# Tuning an antibody Fv against a cyanobacterial DUF2442 protein

The target is a DUF2442 domain-containing protein from Cyanobacteriota: MKPERIVSAKAIDDNTLIVKFANLAIKKYNISKLLENPMFAMLSNPGFFRNFKIEPGGYALVWNEDIDISEYELWQNGVSCTDEEIEEYIESIHHSFGGEHDRARII

The starting antibody Fv is: VH: EVQLLESGPELVRLGASVKVSCKASGYTSIYDASYWVKQSHGKSLEWIGYILTYIDLISYNQKFKGKATLTVDKSSSTAFMHLNSLTSEDSAVYYCARIILPEDNHSFQAYWGQGTSVTVSS VL: DIVMTQAAPSVPVTPGESVSISCRSSKSLLGYSSRPNLYWFLQRPGQSPQLLIYRVSTRASGVPDRFSGSGSGTAFTLRISKVEAEDVGVYYCMQSGRTPFTFGGGTKLDVK

Predicted complex (target, then binder):
């Protein structure tokens, strides 16, 4: 089973990522088990956890040179989202790209 | 400078208990992980377990469950390992180790104590 | 348990030579991140272990660049270029991808 590349991701609370893959699948990933590995200890800080980028090509979420989560891990151990979670994520993408940022004024 | 100071050598009788301490000085991290490692004479290193202070989790190598008990006193930056019901197989050097400095998030760091020799005699 | 194997228990070397130390794992060490949780430690005579390399190839702070790590999956190598007399000791690989964390049997660098 080959993991799909990451196309977008967002932290939806202090320990959960929602991730969209190139095949259009959307999964959520809870980092609590990952925190049992000391390499990832800094992700227990919510501000640090939210401050990541997607590696060019979509191979990982990267926090710094020592801390990343691979697309393989996110795909393999991510879980299905509810329809409500998917809808919220889609809305957040629109807000992030400015289109929905001015929603109150657009109409 | 981070330094780990373990308690001194122990000569103990069969069936007794021993408590090894590991005091950290220098920088401390809220992301501390306190590791314990056994090195028997003529053998490699064995992981005993760790305490992850940032999530208050204790994990043991199954081999040492029931033999070792790990605790930490965060206020004194001191980790402890208690070994019970000692046998000759428990004679070894025991190391503590600490992971990660919060002030240097660019690299993973590991610091080791000087080792505590435990000798179990009949 | 993941078994870490260092096939050579001892490697003789003359100062100034380069040497490679091998480590193999019984299972792939691919895990949570893009690089395996594979470490190299040096234990000099009479001393505690010290970290040399983490995540396969990243040197710990203060470690000279003559030490380098490489490998993937189940096969890993520590290379020491231009060995110095102070490099004498036993080199251990370790994995921390899965509990219990496990060490290789060690490879003694016998510096003449």
């Amino acid at each position: 089973m080959k993991p799909e590349r990451i196309v977008s991701a967002k932290a939806i609370d202090d320990n959960t990522l929602i991730v969209k893959f190139a095949n259009l699948a959307i999964k959520k990933y809870n980092i609590s088990k990952l925190l049992e590995n000391p390499m990832f200890a800094m992700l227990s800080n919510p501000g640090f956890f939210r401050n990541f980028k997607i590696e060019p090509g979509g191979y990982a979420l990267v926090w710094n040179e020592d801390i990343d989560i691979s697309e393989y891990e996110l795909w393999q151990n991510g879980v299905s989202c509810t329809d409500e979670e998917i809808e919220e994520y889609i809305e957040s993408i629109h807000h992030s790209f400015g289109g929905e940022h001015d929603r109150a004024r657009i109409i | 400078e981070v330094q780990l100071l373990e308690s001194g050598p122990e000569l103990v009788r069969l069936g007794a208990s021993v408590k090894v301490s590991c005091k950290a000085s220098g920088y401390t991290s809220i992301y501390d992980a306190s590791y314990w490692v056994k090195q028997s004479h003529g053998k490699s290193l064995e992981w005993i377990g760790y305490i992850l202070t940032y999530i208050d989790l204790i994990s043991y190598n199954q081999k040492f469950k029931g033999k070792a008990t790990l605790t930490v006193d965060k206020s004194s930056s001191t980790a402890f390992m208690h070994l019970n019901s000692l046998t000759s197989e428990d004679s070894a050097v025991y190391y503590c180790a600490r992971i990660i400095l919060p002030e240097d998030n660019h690299s993973f760091q590991a610091y080791w104590g000087q080792g505590t020799s435990v000798t179990v005699s009949s | 348990d993941i078994v870490m194997t260092q096939a050579a228990p001892s490697v003789p070397v003359t100062p100034g030579e380069s040497v490679s130390i091998s480590c193999r794992s019984s299972k792939s060490l691919l895990g949570y991140s893009s690089r395996p949780n594979l470490y190299w430690f040096l234990q000099r005579p009479g001393q505690s272990p010290q970290l040399l390399i983490y995540r396969v190839s990243t040197r710990a702070s203060g470690v000279p660049d003559r030490f380098s790590g490489s490998g993937s999956g189940t096969a890993f190598t520590l290379r020491i270029s231009k060995v110095e007399a102070e490099d004498v000791g036993v080199y251990y690989c370790m994995q921390s991808g899965r509990t219990p964390f496990t060490f290789g049997g060690g490879t003694k660098l016998d510096v003449k």

A structure prediction model produces all the structures and binding outcomes here; none is measured. Numbering is sequential along each chain rather than by an antibody scheme. Binder residues are marked VH or VL, and unmarked residues belong to the target.

One part of the site is a stretch of helix and loop from Leu34 to Phe48, offering the hydrophobic Pro38, Met39 and Met42. The other is largely acidic and polar, including Asp66, Asp68, Ser70 and Glu73. VH mainly covers the first, while VL reaches both. Each mutant is built on the best design so far.

## VH p.Ser107Gly

This CDR-H3 swap scores about level with the starting design and is not kept. Neither serine nor glycine makes a lasting target contact here, so the hydroxyl appears dispensable.

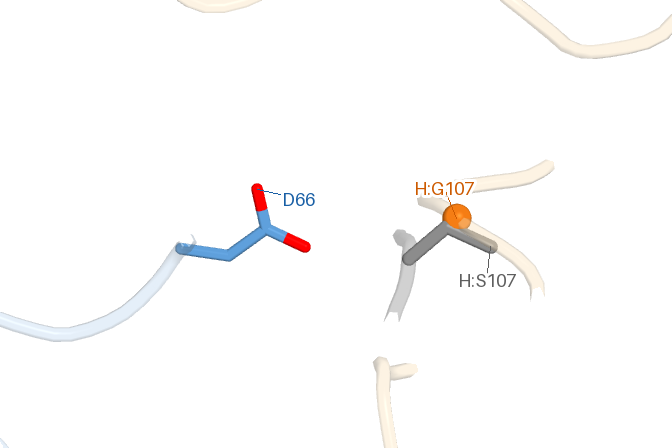
VH p.Ser107Gly near target Asp66, with the old side chain in gray, the new residue in orange and the target in blue. The close-ups each come from a single predicted structure, whose polar contacts are dashed; the text follows the consensus of the predictions, so the two can differ.

## VH p.Leu52Arg, p.Ile99Trp and p.Asn105Met

The mutant scores far below the starting design and is dropped. Originally, VH Leu52 rests against Glu36 and Pro38, VH Ile99 has no consistent contact, and VH Asn105 grazes Met42, Asn64 and Asp66. The mutant cannot be placed reliably on the target. Bulky arginine or tryptophan might crowd the interface, but no single swap can be blamed.

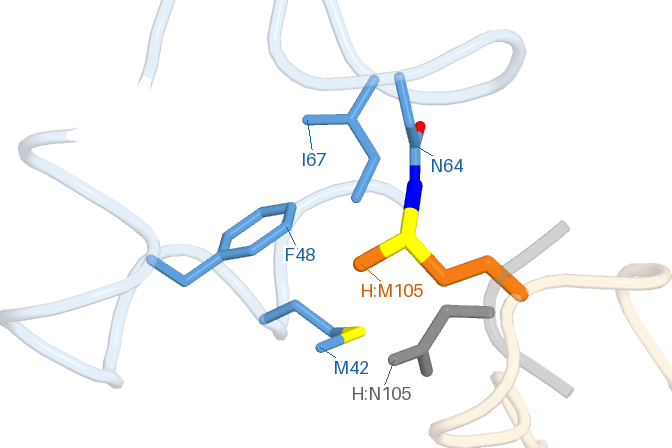
VH p.Asn105Met with target Met42, Phe48, Asn64 and Ile67.

## VH p.Tyr31Ser, p.Asn105Leu and p.Ser107Asn

This combination is predicted to bind more weakly, so the starting design stays. VH Leu105 gains hydrophobic contact with Met42 and Phe48, while VH Asn107 finds no partner. In CDR-H1, however, VH Tyr31 covers Ala41 and Met42 and hydrogen-bonds to Asn45, whereas serine only brushes the first two. Losing that ring plausibly outweighs the leucine's gain.

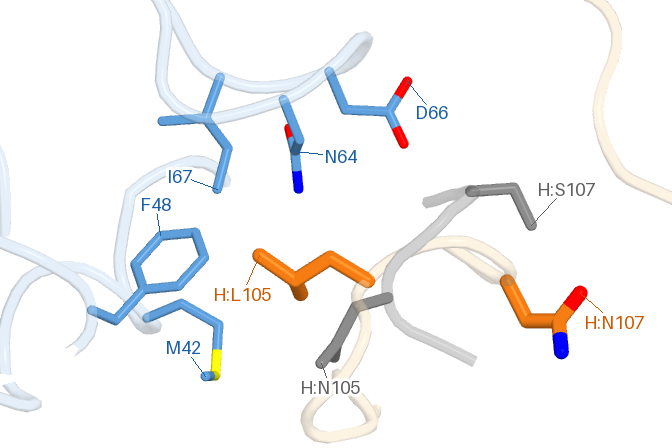
VH p.Asn105Leu and p.Ser107Asn with target Met42, Phe48, Asn64, Asp66 and Ile67.

## VH p.Leu101Tyr, VL p.Tyr32Leu and VL p.Phe101Tyr

The calculation favors this mutant over the start, and all three swaps carry forward. Where VH Leu101 has no stable contact, tyrosine reaches Met39 and Met42 and hydrogen-bonds to the Met39 backbone. Aromatic rings generally pair well with methionine.

In CDR-L1, VL Leu32 preserves the packing against Leu34, Phe40 and Glu73 and the backbone pairing with Ser70. Both it and VL Gly31 add a backbone hydrogen bond to Ser70. VL Tyr101 skims Glu36, Asn37 and Pro38, which the phenylalanine does not steadily reach. This mutant alone cannot apportion the credit.

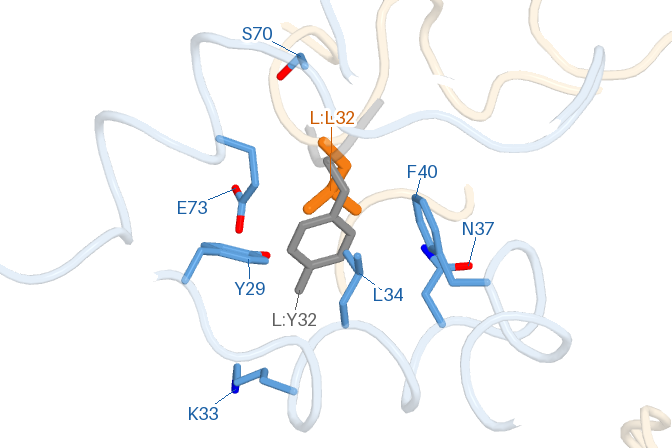
VL p.Tyr32Leu with target residues including Leu34, Phe40, Ser70 and Glu73.

## VH p.Tyr50Leu, VH p.Leu57Tyr and VL p.Ser34Gly

These swaps are predicted to destabilize the complex substantially and are discarded. VH Tyr50 hydrogen-bonds to the Glu36 backbone and leans on Pro38; leucine loses the bond and hardly reaches the proline. VL Gly34 retains its backbone bond to Asp68 but lacks serine's side-chain bond. VH Tyr57 keeps the Glu36 packing and adds a hydrogen bond, apparently too little compensation for two lost hydroxyls.

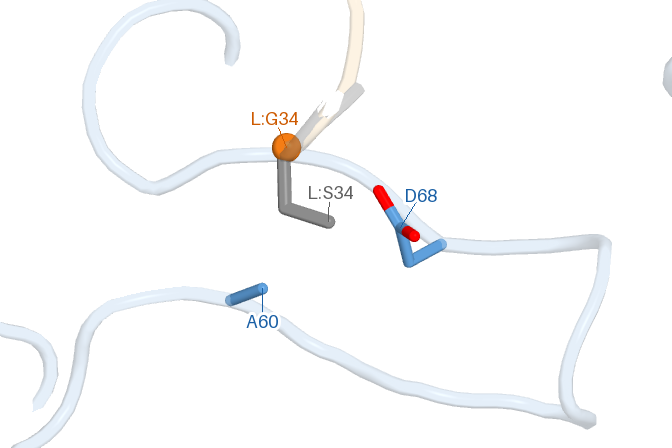
VL p.Ser34Gly with target Ala60 and Asp68.

## VL p.Tyr101Phe

Reverting this CDR-L3 residue scores below the best design so far, so tyrosine stays. Phenylalanine actually sits more firmly on Pro38, but VH Tyr101 loses its hydrogen bond to the Met39 backbone. The single swap shows that the calculation prefers the VL hydroxyl, perhaps because it helps position neighboring loops.

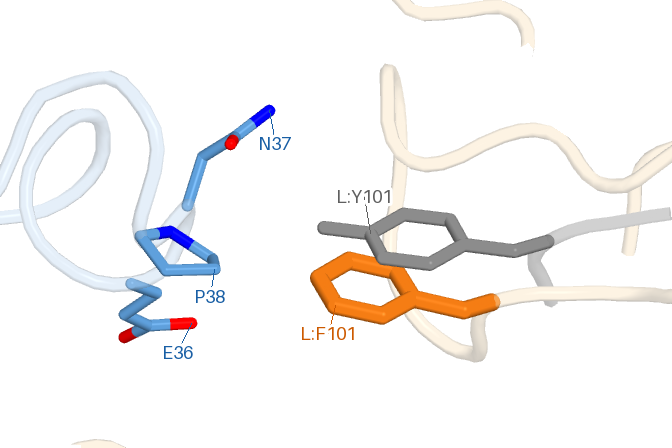
VL p.Tyr101Phe with target Glu36, Asn37 and Pro38.

## VH p.Leu57Lys, VH p.Tyr101Phe and VL p.Leu32Tyr

Predicted binding is essentially unchanged, and the swaps are not adopted. VH Lys57 adds a salt bridge to the existing Glu36 packing. VH Phe101 still contacts both methionines but cannot bond to the Met39 backbone. VL Tyr32 packs as leucine does, though the two added Ser70 bonds disappear. Gains and losses may cancel, or each may be small.

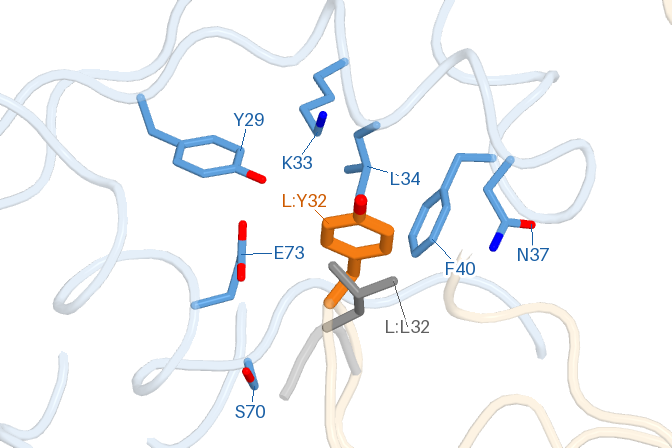
VL p.Leu32Tyr with target residues including Leu34, Phe40, Ser70 and Glu73.

## VH p.Leu52Ile

This CDR-H2 swap is strongly disfavored by the calculation, and leucine is retained. Both isomers contact Glu36, so the direct contact does not explain the drop. Elsewhere, VH Ala33 and VH Tyr50 come off Pro38, and VH Tyr101 trades its Met39 hydrogen bond for one to Asp66. New contacts from VH Phe108 to Pro38 and VL Gly31 to Glu73 also appear. Branching closer to the backbone may shift how the whole Fv sits.

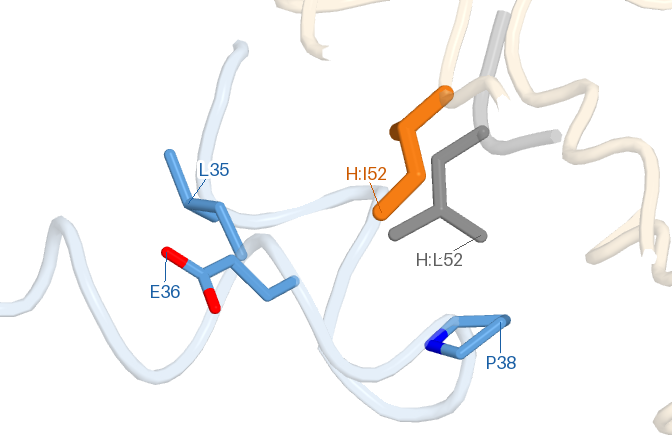
VH p.Leu52Ile with target Leu35, Glu36 and Pro38.

## VH p.Tyr54Met

The methionine mutant is predicted to bind much more weakly and is set aside. VH Tyr54 lies against Leu35 and Ala41 and hydrogen-bonds to the Leu35 backbone, while methionine merely grazes Ser44. VH Tyr31 also loses Ala41, and VH Ile55 loses Glu36. The rigid ring and its hydroxyl probably anchor this edge in a way a flexible chain cannot.

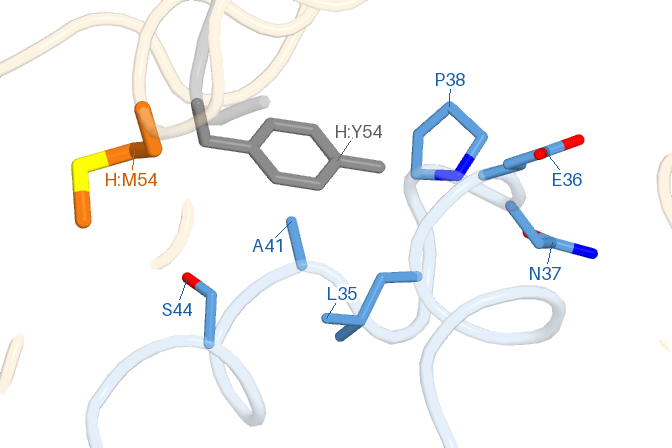
VH p.Tyr54Met with target residues including Leu35, Glu36, Ala41 and Ser44.

## VH p.Asp104Glu

Lengthening this CDR-H3 side chain is predicted to stabilize the complex, making it the best design so far. Neither acid contacts the target consistently, but VH Phe108 gains a backbone hydrogen bond to Asp66. The benefit is presumably indirect, through the shape of the loop.

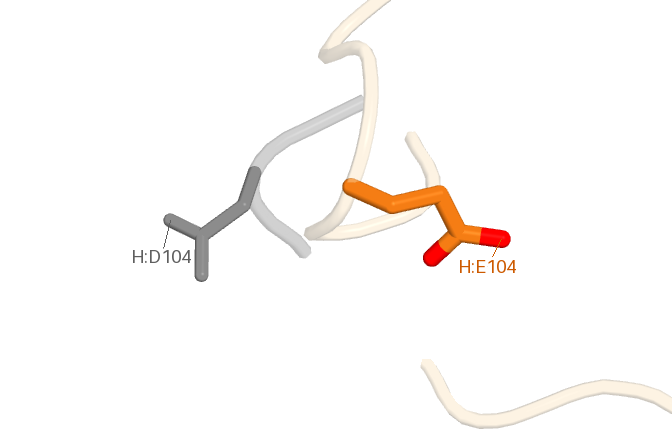
VH p.Asp104Glu, with no target residue close enough to draw.

## VH p.His106Gly

Glycine scores below histidine here and is not kept. VH His106 rests on Met42, and removing the side chain removes that contact. Lost packing or extra loop flexibility could account for the cost in this background.

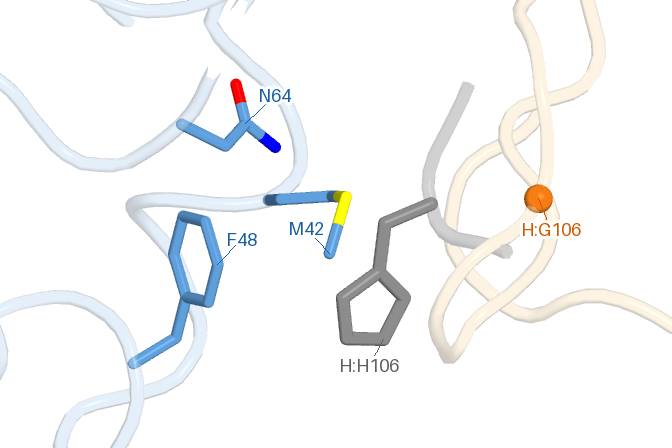
VH p.His106Gly with target Met42, Phe48 and Asn64.

## VH p.Tyr35Phe, VL p.Ser34Thr and VL p.Gly97Val

This mutant is predicted to bind more tightly, and all three swaps are kept. VL Thr34 preserves both of serine's hydrogen bonds to Asp68 and adds packing, consistent with its extra methyl group. VH Phe35 contacts Pro38 as tyrosine does, and VL Val97, like glycine, only brushes target Asn37. VL Asn37 and VL Tyr39 also settle against Met39. A snugger fit is a reasonable explanation, although no swap is tested alone.

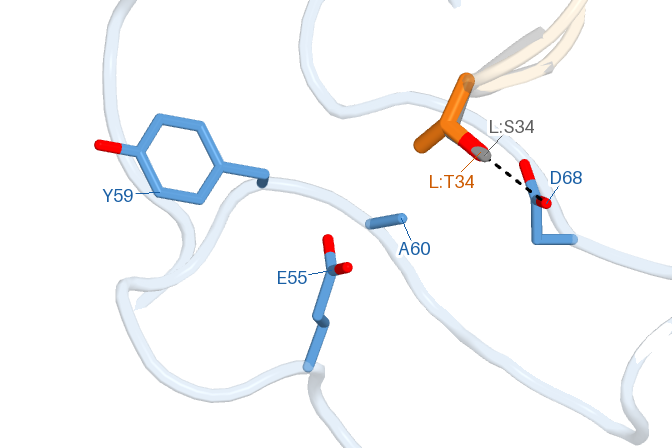
VL p.Ser34Thr with target Glu55, Tyr59, Ala60 and Asp68.

## VH p.Ile100Tyr, p.Asn105Thr and p.His106Gly

The calculation has no clear preference, so the best design so far stands. VH positions 100 and 105 lack persistent contacts before and after. VH Gly106 exchanges Met42 packing for glancing contact with Asn64 and Asp66, and VL Ser33 loses a bond to the Asp68 backbone. Since glycine alone is disfavored in the earlier background, other swaps may offset it, but the contacts do not show how.

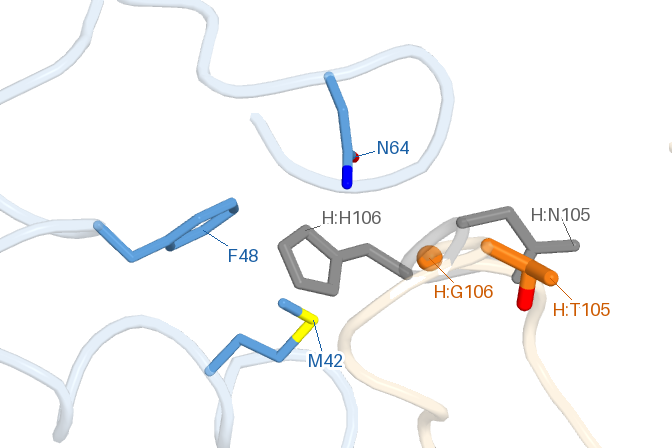
VH p.His106Gly and p.Asn105Thr with target Met42, Phe48 and Asn64.

## VH p.His106Tyr

Tyrosine scores about the same as histidine, which stays. The new ring keeps Met42 and reaches Phe48, and its backbone hydrogen-bonds to Asn64. VH Tyr101 also gains Ala41 packing and a bond to the Pro38 backbone. Why these additions bring no predicted benefit is unclear.

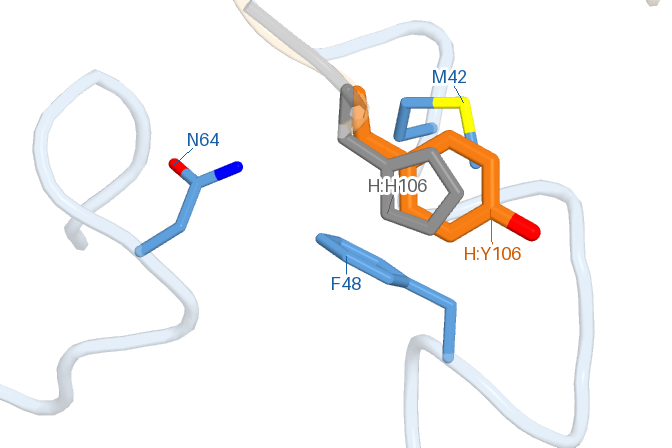
VH p.His106Tyr with target Met42, Phe48 and Asn64.

## The final design and what the target wants

The overall best design scores far above the start and has a confidently predicted interface. It carries p.Tyr35Phe, p.Leu101Tyr and p.Asp104Glu in VH, and p.Tyr32Leu, p.Ser34Thr, p.Gly97Val and p.Phe101Tyr in VL.

Its sequence is: VH: EVQLLESGPELVRLGASVKVSCKASGYTSIYDASFWVKQSHGKSLEWIGYILTYIDLISYNQKFKGKATLTVDKSSSTAFMHLNSLTSEDSAVYYCARIIYPEENHSFQAYWGQGTSVTVSS VL: DIVMTQAAPSVPVTPGESVSISCRSSKSLLGLSTRPNLYWFLQRPGQSPQLLIYRVSTRASGVPDRFSGSGSGTAFTLRISKVEAEDVGVYYCMQSVRTPYTFGGGTKLDVK

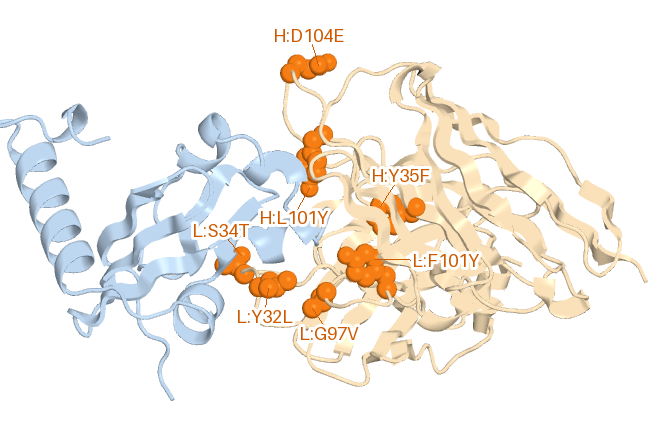
The final complex, with the target in pale blue, the binder in pale orange and side chains that differ from the start as orange spheres.

Across Leu35 to Asn45, the predictions favor rings that both pack and hydrogen-bond, as VH Tyr31, VH Tyr50, VH Tyr54 and VH Tyr101 do. Hydrophobic side chains complete the cover, with VH Phe35 and VH Leu52 on Pro38, VH Phe108 on Met39, and VL Leu32 on Leu34 and Phe40. Histidine or tyrosine serves at VH position 106, beside Met42.

On the acidic side, the favored design pairs the CDR-L1 backbone with Ser70 and offers Asp68 a small hydroxyl side chain at VL position 34. VL Arg55 forms a salt bridge with Asp68, and VL Tyr54 hydrogen-bonds to Asp66, though neither is varied. VH Glu104 and VL Tyr101 are also preferred, probably for indirect reasons.

The predictions argue most clearly against isoleucine at VH position 52 and methionine at VH position 54. Combined swaps also caution against shrinking VH Tyr31 or VH Tyr50, or removing the hydroxyl at VL position 34. Overall, they favor keeping these anchors intact, because extra contacts alone do not guarantee tighter predicted binding.